Target, an RNA-binding protein from Porphyromonas (possibly one domain of it): MQKRYPEKIGTVLKEWLEKEADFAEGVYQDKALQLFRKKMAPIAGHIKESSCRHNTLYVRMRSSAMAQMLRENKEQIMQSINEDLNYIAIEDIRIFN

Starting antibody Fv, heavy and light variable domains: VH: QVQLQESGGDLVKPGGSLRLSCAASGFTFKSYAMNWVRQAPGKGLEWLSSISANGDDTNYADSVKGRFTISRDNAKNSLYLQMNSLRAEDTAVYYCARTPSGSSGETARDYWGQGTLVTVSS VL: QSALTQPPSASGSPGQSVTISCTGTSSNKWSLYFVSWYQQHPGKAPKLMIYEVNKRPSGVPDRFSGSKSGNTASLTVSGLQAEDEADYFCSSFQILKGVVFGGGTKLTVL

Folding the sequences together gives this model.
Amino acid sequence: MQKRYPEKIGTVLKEWLEKEADFAEGVYQDKALQLFRKKMAPIAGHIKESSCRHNTLYVRMRSSAMAQMLRENKEQIMQSINEDLNYIAIEDIRIFN
Amino acid sequence: QVQLQESGGDLVKPGGSLRLSCAASGFTFKSYAMNWVRQAPGKGLEWLSSISANGDDTNYADSVKGRFTISRDNAKNSLYLQMNSLRAEDTAVYYCARTPSGSSGETARDYWGQGTLVTVSS
Amino acid sequence: QSALTQPPSASGSPGQSVTISCTGTSSNKWSLYFVSWYQQHPGKAPKLMIYEVNKRPSGVPDRFSGSKSGNTASLTVSGLQAEDEADYFCSSFQILKGVVFGGGTKLTVL
């Protein structure tokens, strides 16, 4: 976020920059979800659904054992996705079964 | 009766290209992820690639990433492997396979084709 | 070099039990959460015997069992029969590497 100068002019510019940042964030979150699904393709049959909102991946698993594996590896998964994007798109993964 | 039938194996020169096909029958092909696995003569199994049921999500082993492309046509119940920049070490029997997607019943079954031989030699 | 290490061979007499090991290269982890075991007779496609460490697909006899302890998964074949003579491969899903197979174990029935 850029600083405001002056407040009225800065307010219009800030709103424009926030809209551009919101759009870019949405693009990166969609790319992160696509990357997650590609990386998980060998076990895709164990995933009921996945989505990404507010920098968080939401993943529903068919198996408690696979869910536990993903929970124990969340940091590695997030790091790999964000590194591939060169952008911090994912800050958490929430896994349900 | 579930069947997977690979075809397209051939003798090709290094640097060449080849496309393998796998025809599926006896199950709802579009509901299952699919895989390619190869086995060099006298050697073990090597996973190559997976593709999700709808075809949108693919993954590759490092040994073939950038050279091989998995795809599927759910209307034709067919799985494909496009192999480019072939090397002698790609010589193998190539299998298509459906792997388990659940913990019991039909979803816990695997099916493999008979394999198709690819030979990469001068 | 495989990330899953199996002994190259194993043997037993009819009626006995044999255990085949599959050891991950990482020290403590998730590489063994979803170990599968495949049987392969010469000239045939692999057949799944065990998935999810210890589950049997329908049609696989209960004399095939799987277990895991630490960084090692095991396939035990009890009541050995001549038709059990085959190659056996473990496999696992490795986060970020995909599916990995062990090098295989040739089981001989004496």

The site is largely helical. The heavy chain meets target Arg37 to Gly45, including a loop around Pro42, while the light chain reaches that loop and the stretch from Met66 to Ser80. Numbering runs sequentially along each chain, not by an antibody scheme.

All structures and binding effects here are computed predictions, not experimental findings. Each variant is compared with the parent, the best design so far.

## Heavy 55 and 101

Heavy Gly55, in CDR-H2, has no steady target contact, and heavy Ser101, in CDR-H3, rests against target Gly45. What does Gly55Arg/Ser101Pro do?

Result: Computed binding goes up, and this variant becomes the parent. Neither new residue holds a steady contact, and light Tyr33 loses a hydrogen bond to target Glu72, so contacts do not explain the gain. Proline may stiffen its loop, but neither change can be credited alone.

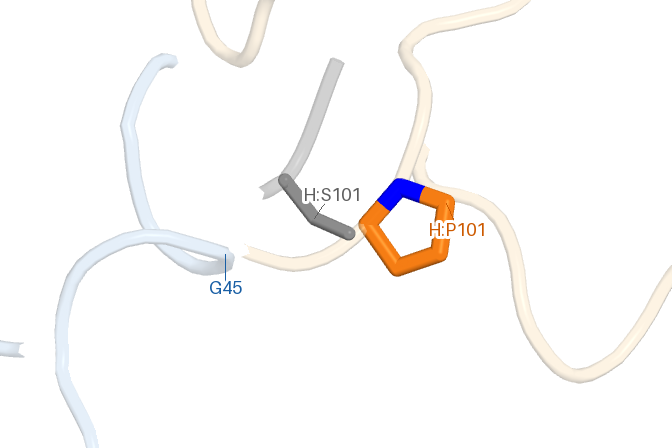
Heavy Ser101Pro beside target Gly45, with the old side chain gray, the new one orange and the target blue. These views use one predicted model apiece and draw its polar contacts as dashes; the text follows the consensus of the predictions, so the two can differ.

## Heavy 57 and 109

Heavy Asp57 lies against target Arg37, and heavy Arg109 grazes target Pro42. How does Asp57Gln/Arg109Leu fare?

Result: Computed binding goes down. Gln57 meets target Ala41 instead, Leu109 has no steady contact, and heavy Asp56 and Asn59 lose hydrogen bonds to target Lys38 and Lys39. Removing an acid beside this basic patch may contribute.

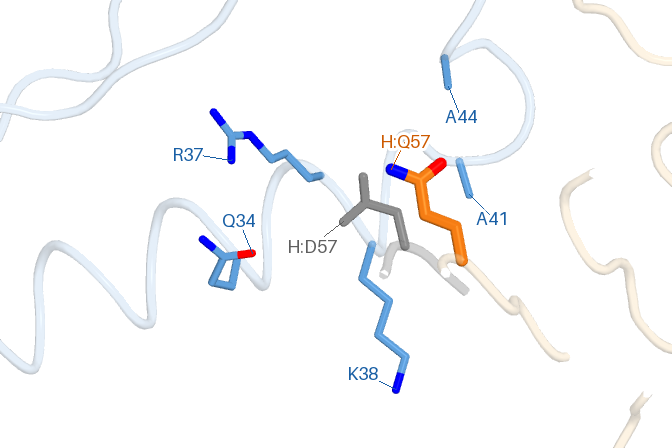
Heavy Asp57Gln near target Arg37, Lys38 and Ala41.

## Heavy 56 and light 96

Heavy Asp56 makes a backbone hydrogen bond with target Lys38, while light Leu96, in CDR-L3, sits on target Gln76 and Ser80. What follows from heavy Asp56Gln/light Leu96Ala?

Result: Computed binding falls sharply, and no reliable pose emerges. Alanine may be too short to cover leucine's patch, though either change could be responsible.

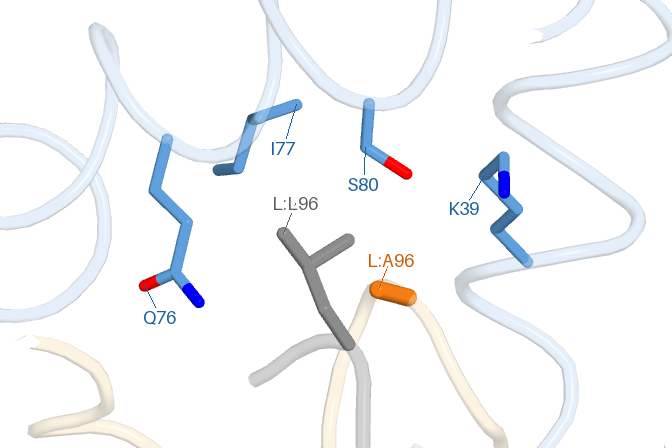
Light Leu96Ala with target Gln76, Ile77 and Ser80.

## Heavy 52 and light 33

Heavy Ser52 only brushes target Ala44, as light Tyr33 does target Ala65. What happens with heavy Ser52Arg/light Tyr33Leu?

Result: The variant lowers computed binding. Arg52 packs against target Ala44 and Leu33 against Met66, but heavy Asp57 leaves target Arg37 and heavy Asn59 loses its bond to Lys39. The long arginine may unsettle its CDR-H2 neighbours.

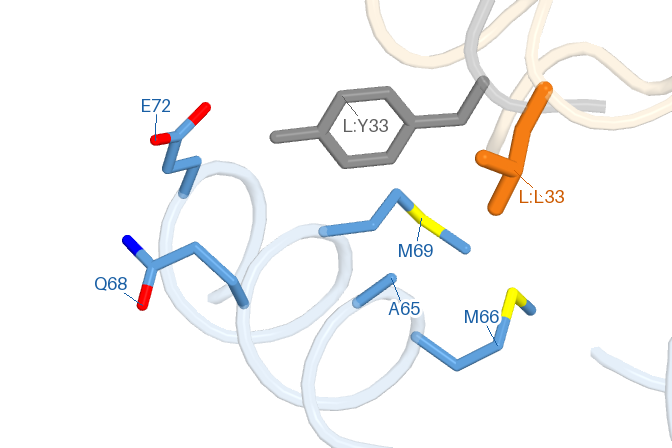
Light Tyr33Leu near target Ala65, Met66 and Met69.

## Heavy 57

Heavy Asp57 rests on target Arg37. What does its uncharged counterpart do, in Asp57Asn?

Result: Down goes computed binding. Asn57 still touches target Arg37 and adds Ala41, while heavy Asp56 loses its backbone bond to Lys38. Since the shape hardly changes, the negative charge probably matters here.

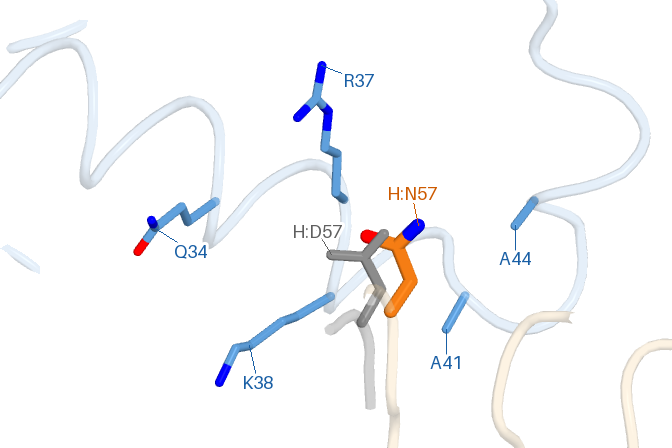
Heavy Asp57Asn with target Arg37, Lys38 and Ala41.

## Light 30

Light Trp30, in CDR-L1, leans on target Met69. What is the effect of Trp30Arg?

Result: Computed binding holds about level, and the parent stays. Arg30 just reaches target Glu72, while light Tyr33 gains hydrogen bonds to Glu72 and Asn73. These may offset the lost ring packing.

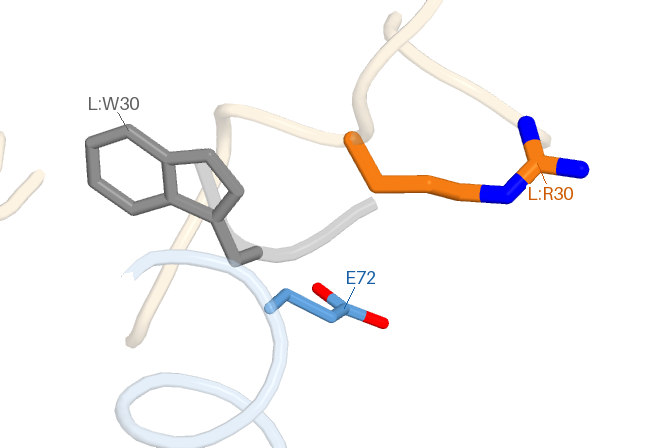
Light Trp30Arg near target Glu72, with the parent laid onto the new pose.

## Light 34

Light Phe34 contacts target Met66. How does Phe34Ile, another hydrophobic residue, compare?

Result: Computed binding drops. Ile34 also contacts Met66, so the partner alone explains little. A flat aromatic ring may fit the methionine better than a short, branched side chain.

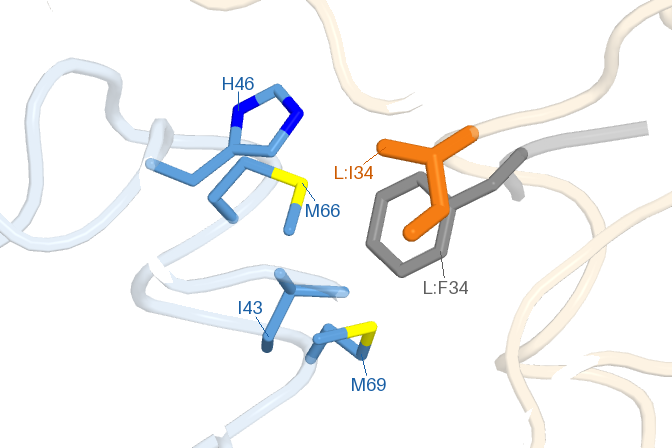
Light Phe34Ile among target Ile43, His46, Met66 and Met69.

## Heavy 102 and light 52

Heavy Gly102 forms a backbone-to-backbone hydrogen bond with target Gly45, and light Glu52, in CDR-L2, skims target His46. What comes of heavy Gly102Phe/light Glu52Gly?

Result: This pair takes computed binding down. Phe102 packs on target Ile43 and makes a backbone bond with His46 instead of Gly45, while Gly52 has no steady contact. The loop may need glycine's close approach, or the glutamate may be missed.

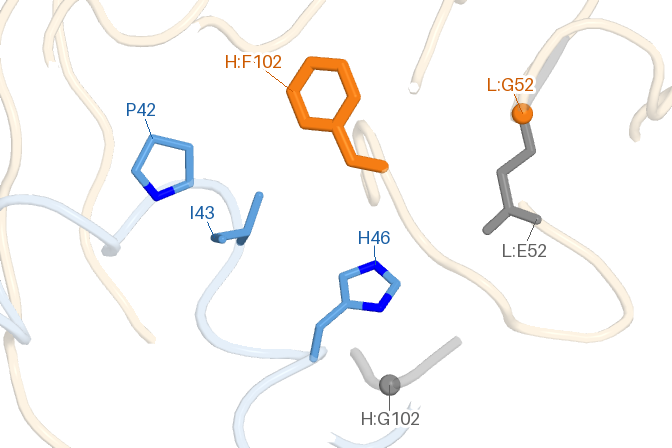
Heavy Gly102Phe/light Glu52Gly near target Pro42, Ile43 and His46, with the parent laid onto the new pose.

## Heavy 106 and light 30

Heavy Glu106, in CDR-H3, lies against target His46, and light Trp30 against target Met69. Where does heavy Glu106Arg/light Trp30Tyr lead?

Result: Computed binding goes far down, with no dependable pose. Because light 30 has already tolerated arginine, the charge reversal beside His46 is the likelier cause, although it is not tested alone.

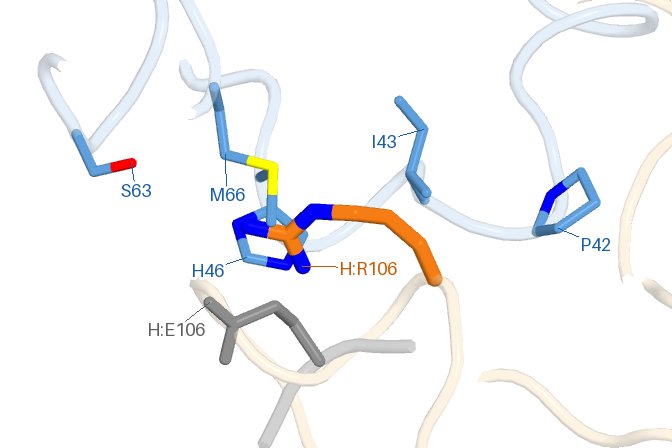
Heavy Glu106Arg near target Ile43, His46 and Met66, with the variant laid onto the parent's pose.

## Light 33 and 52

Light Tyr33 and Glu52 make only glancing contact with target Ala65 and His46, respectively. What about Tyr33Phe/Glu52Met?

Result: Computed binding declines. The pose shifts, with Phe33 on target Met69 and Met52 on Met66, while light Trp30 and Phe93 lose Met69. The new hydrophobic contacts seem to replace existing ones rather than add to them.

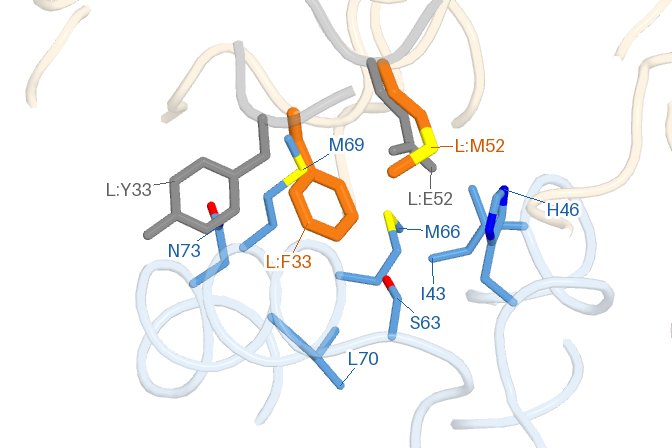
Light Tyr33Phe/Glu52Met near target His46, Met66 and Met69, with the parent laid onto the new pose.

## Heavy 57 and 106

Heavy Asp57 touches target Arg37, and heavy Glu106 touches target His46. How does Asp57Leu/Glu106Asp perform?

Result: Computed binding is lower. Leu57 stays on target Arg37, and Asp106 keeps His46 while adding packing and a hydrogen bond to the Gly45 backbone. Heavy Asp56 loses its bond to Lys38. As with asparagine, the missing charge at 57 is a plausible cause.

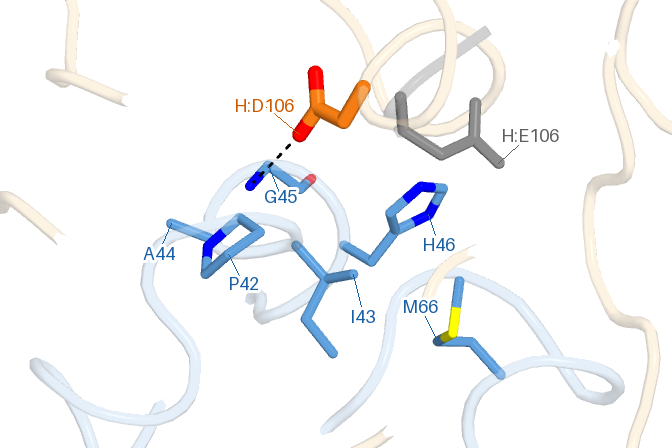
Heavy Glu106Asp beside target Gly45 and His46.

## Heavy 56

Heavy Asp56 has its backbone hydrogen bond with target Lys38. What does Asp56Gly do on its own?

Result: Computed binding goes up by a large margin, making this the new parent. Gly56 has no steady contact, but heavy Asn59 now packs on target Lys38, and heavy Arg55 on Arg37 despite their like charges. Glycine may let CDR-H2 adopt a turn that aspartate or glutamine would strain. The lost hydrogen bond appears dispensable.

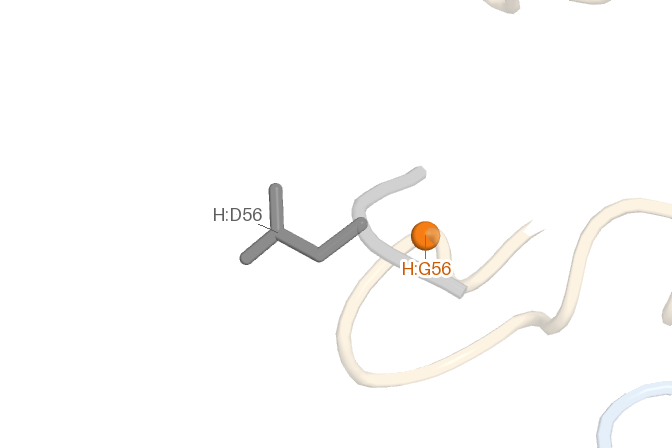
Heavy Asp56Gly, with no target residue close enough to be drawn.

## Light 96

In the new parent, light Leu96 still covers target Gln76 and Ser80. What does the larger ring of Leu96Phe bring?

Result: It brings computed binding down. Phe96 adds target Ile77, but light Asn28 loses a hydrogen bond to Asn73, and light Trp30 loses its Gln68 contact and Glu72 bond. The extra bulk may nudge the light chain out of position.

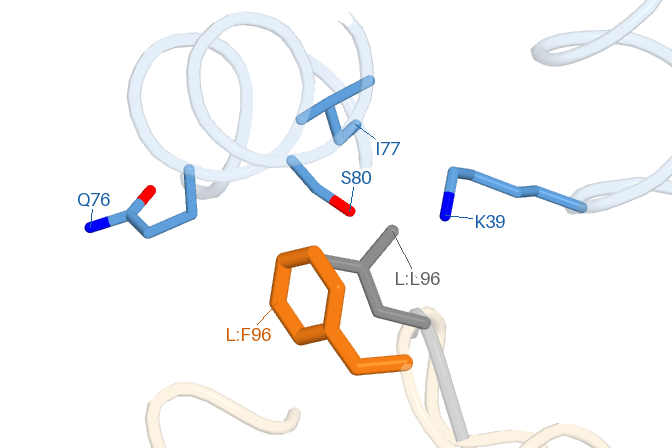
Light Leu96Phe against target Gln76, Ile77 and Ser80.

## Heavy 58 and light 30

Heavy Thr58 grazes target Lys38 and Ala41. Light Trp30 now packs on target Gln68, Met69 and Glu72, hydrogen bonding to the last. What is the effect of heavy Thr58Ser/light Trp30Arg?

Result: Computed binding is essentially unchanged, so the parent stands. Ser58 behaves like threonine, and Arg30 holds no steady contact. Light Tyr33 again picks up a bond to target Glu72, perhaps compensating.

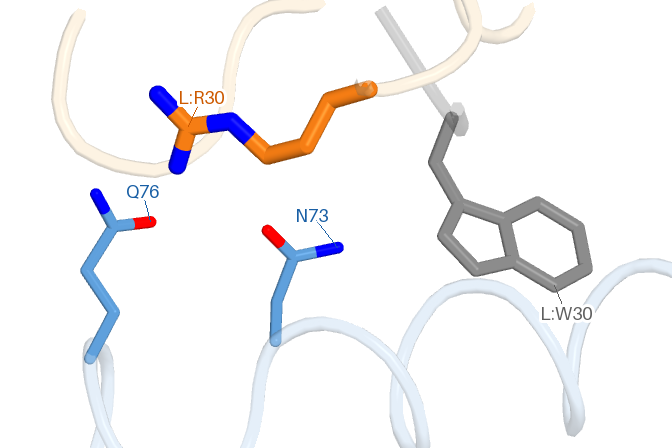
Light Trp30Arg near target Asn73 and Gln76, with the parent laid onto the new pose.

## Light 34 again

Light Phe34 remains against target Met66. What does adding a hydroxyl, in Phe34Tyr, do?

Result: Computed binding barely moves, and the change is not kept. Tyr34 retains target Met66 and light Tyr33 joins it there, while light Asn28 loses its bond to Asn73. Together with the isoleucine variant, this suggests that the ring is what counts.

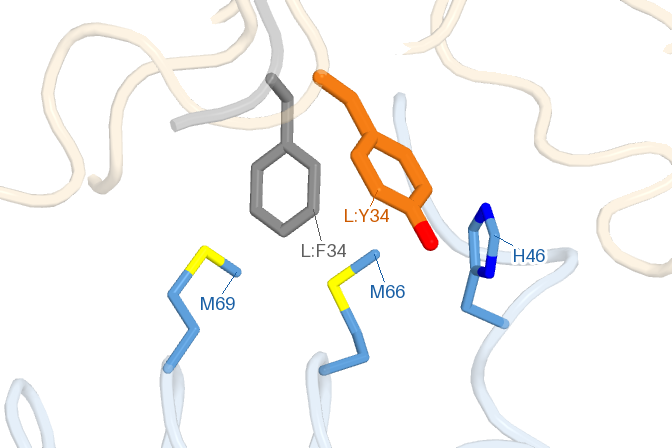
Light Phe34Tyr with target His46, Met66 and Met69.

## Light 95

Light Ile95, in CDR-L3, nestles among target Met40, Met69, Asn73 and Ile77. How does Ile95Gln fare?

Result: Computed binding plunges. Gln95 keeps target Asn73 and Ile77 and hydrogen bonds to Gln76, but loses both methionines, while light Leu96 leaves Ser80. A polar bond apparently cannot repay the loss of this hydrophobic packing.

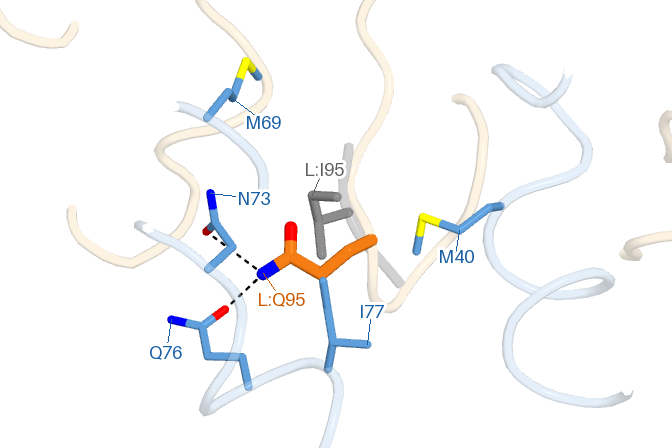
Light Ile95Gln among target Met40, Met69, Asn73, Gln76 and Ile77.

## The design and its target

The best design carries heavy Gly55Arg/Asp56Gly/Ser101Pro and an unchanged light chain. Its computed binding is far above the start, and its predicted interface is moderately confident.

Final sequence: VH: QVQLQESGGDLVKPGGSLRLSCAASGFTFKSYAMNWVRQAPGKGLEWLSSISANRGDTNYADSVKGRFTISRDNAKNSLYLQMNSLRAEDTAVYYCARTPPGSSGETARDYWGQGTLVTVSS VL: QSALTQPPSASGSPGQSVTISCTGTSSNKWSLYFVSWYQQHPGKAPKLMIYEVNKRPSGVPDRFSGSKSGNTASLTVSGLQAEDEADYFCSSFQILKGVVFGGGTKLTVL

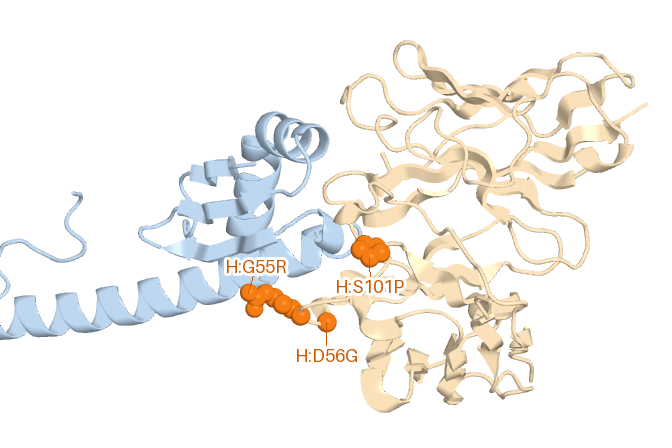
The final complex, with the target pale blue, the binder pale orange and the side chains that differ from the start as orange spheres.

The predictions favor a hydrophobic light-chain core: isoleucine at 95 against target Met40, Met69 and Ile77, leucine at 96 on Gln76 and Ser80, and an aromatic ring at 34 on Met66. Light Phe93 and Val99 cover target Pro42 but are never varied. Light 30 is more forgiving, accepting tryptophan or arginine.

On the heavy chain, they favor glycine at 56 and aspartate at 57 beside target Arg37, with Asn59 packing on Lys38 and Pro42. Glu106 near target His46 also seems worth keeping, though that evidence comes from paired changes, as does the support for Arg55 and Pro101.

The changes to avoid are a polar residue at light 95, extra bulk at light 96, loss of the ring at light 34, a neutral residue at heavy 57 and, less certainly, a positive charge at heavy 106. In these models, the target rewards a well-seated loop and preserved hydrophobic packing more than added contacts.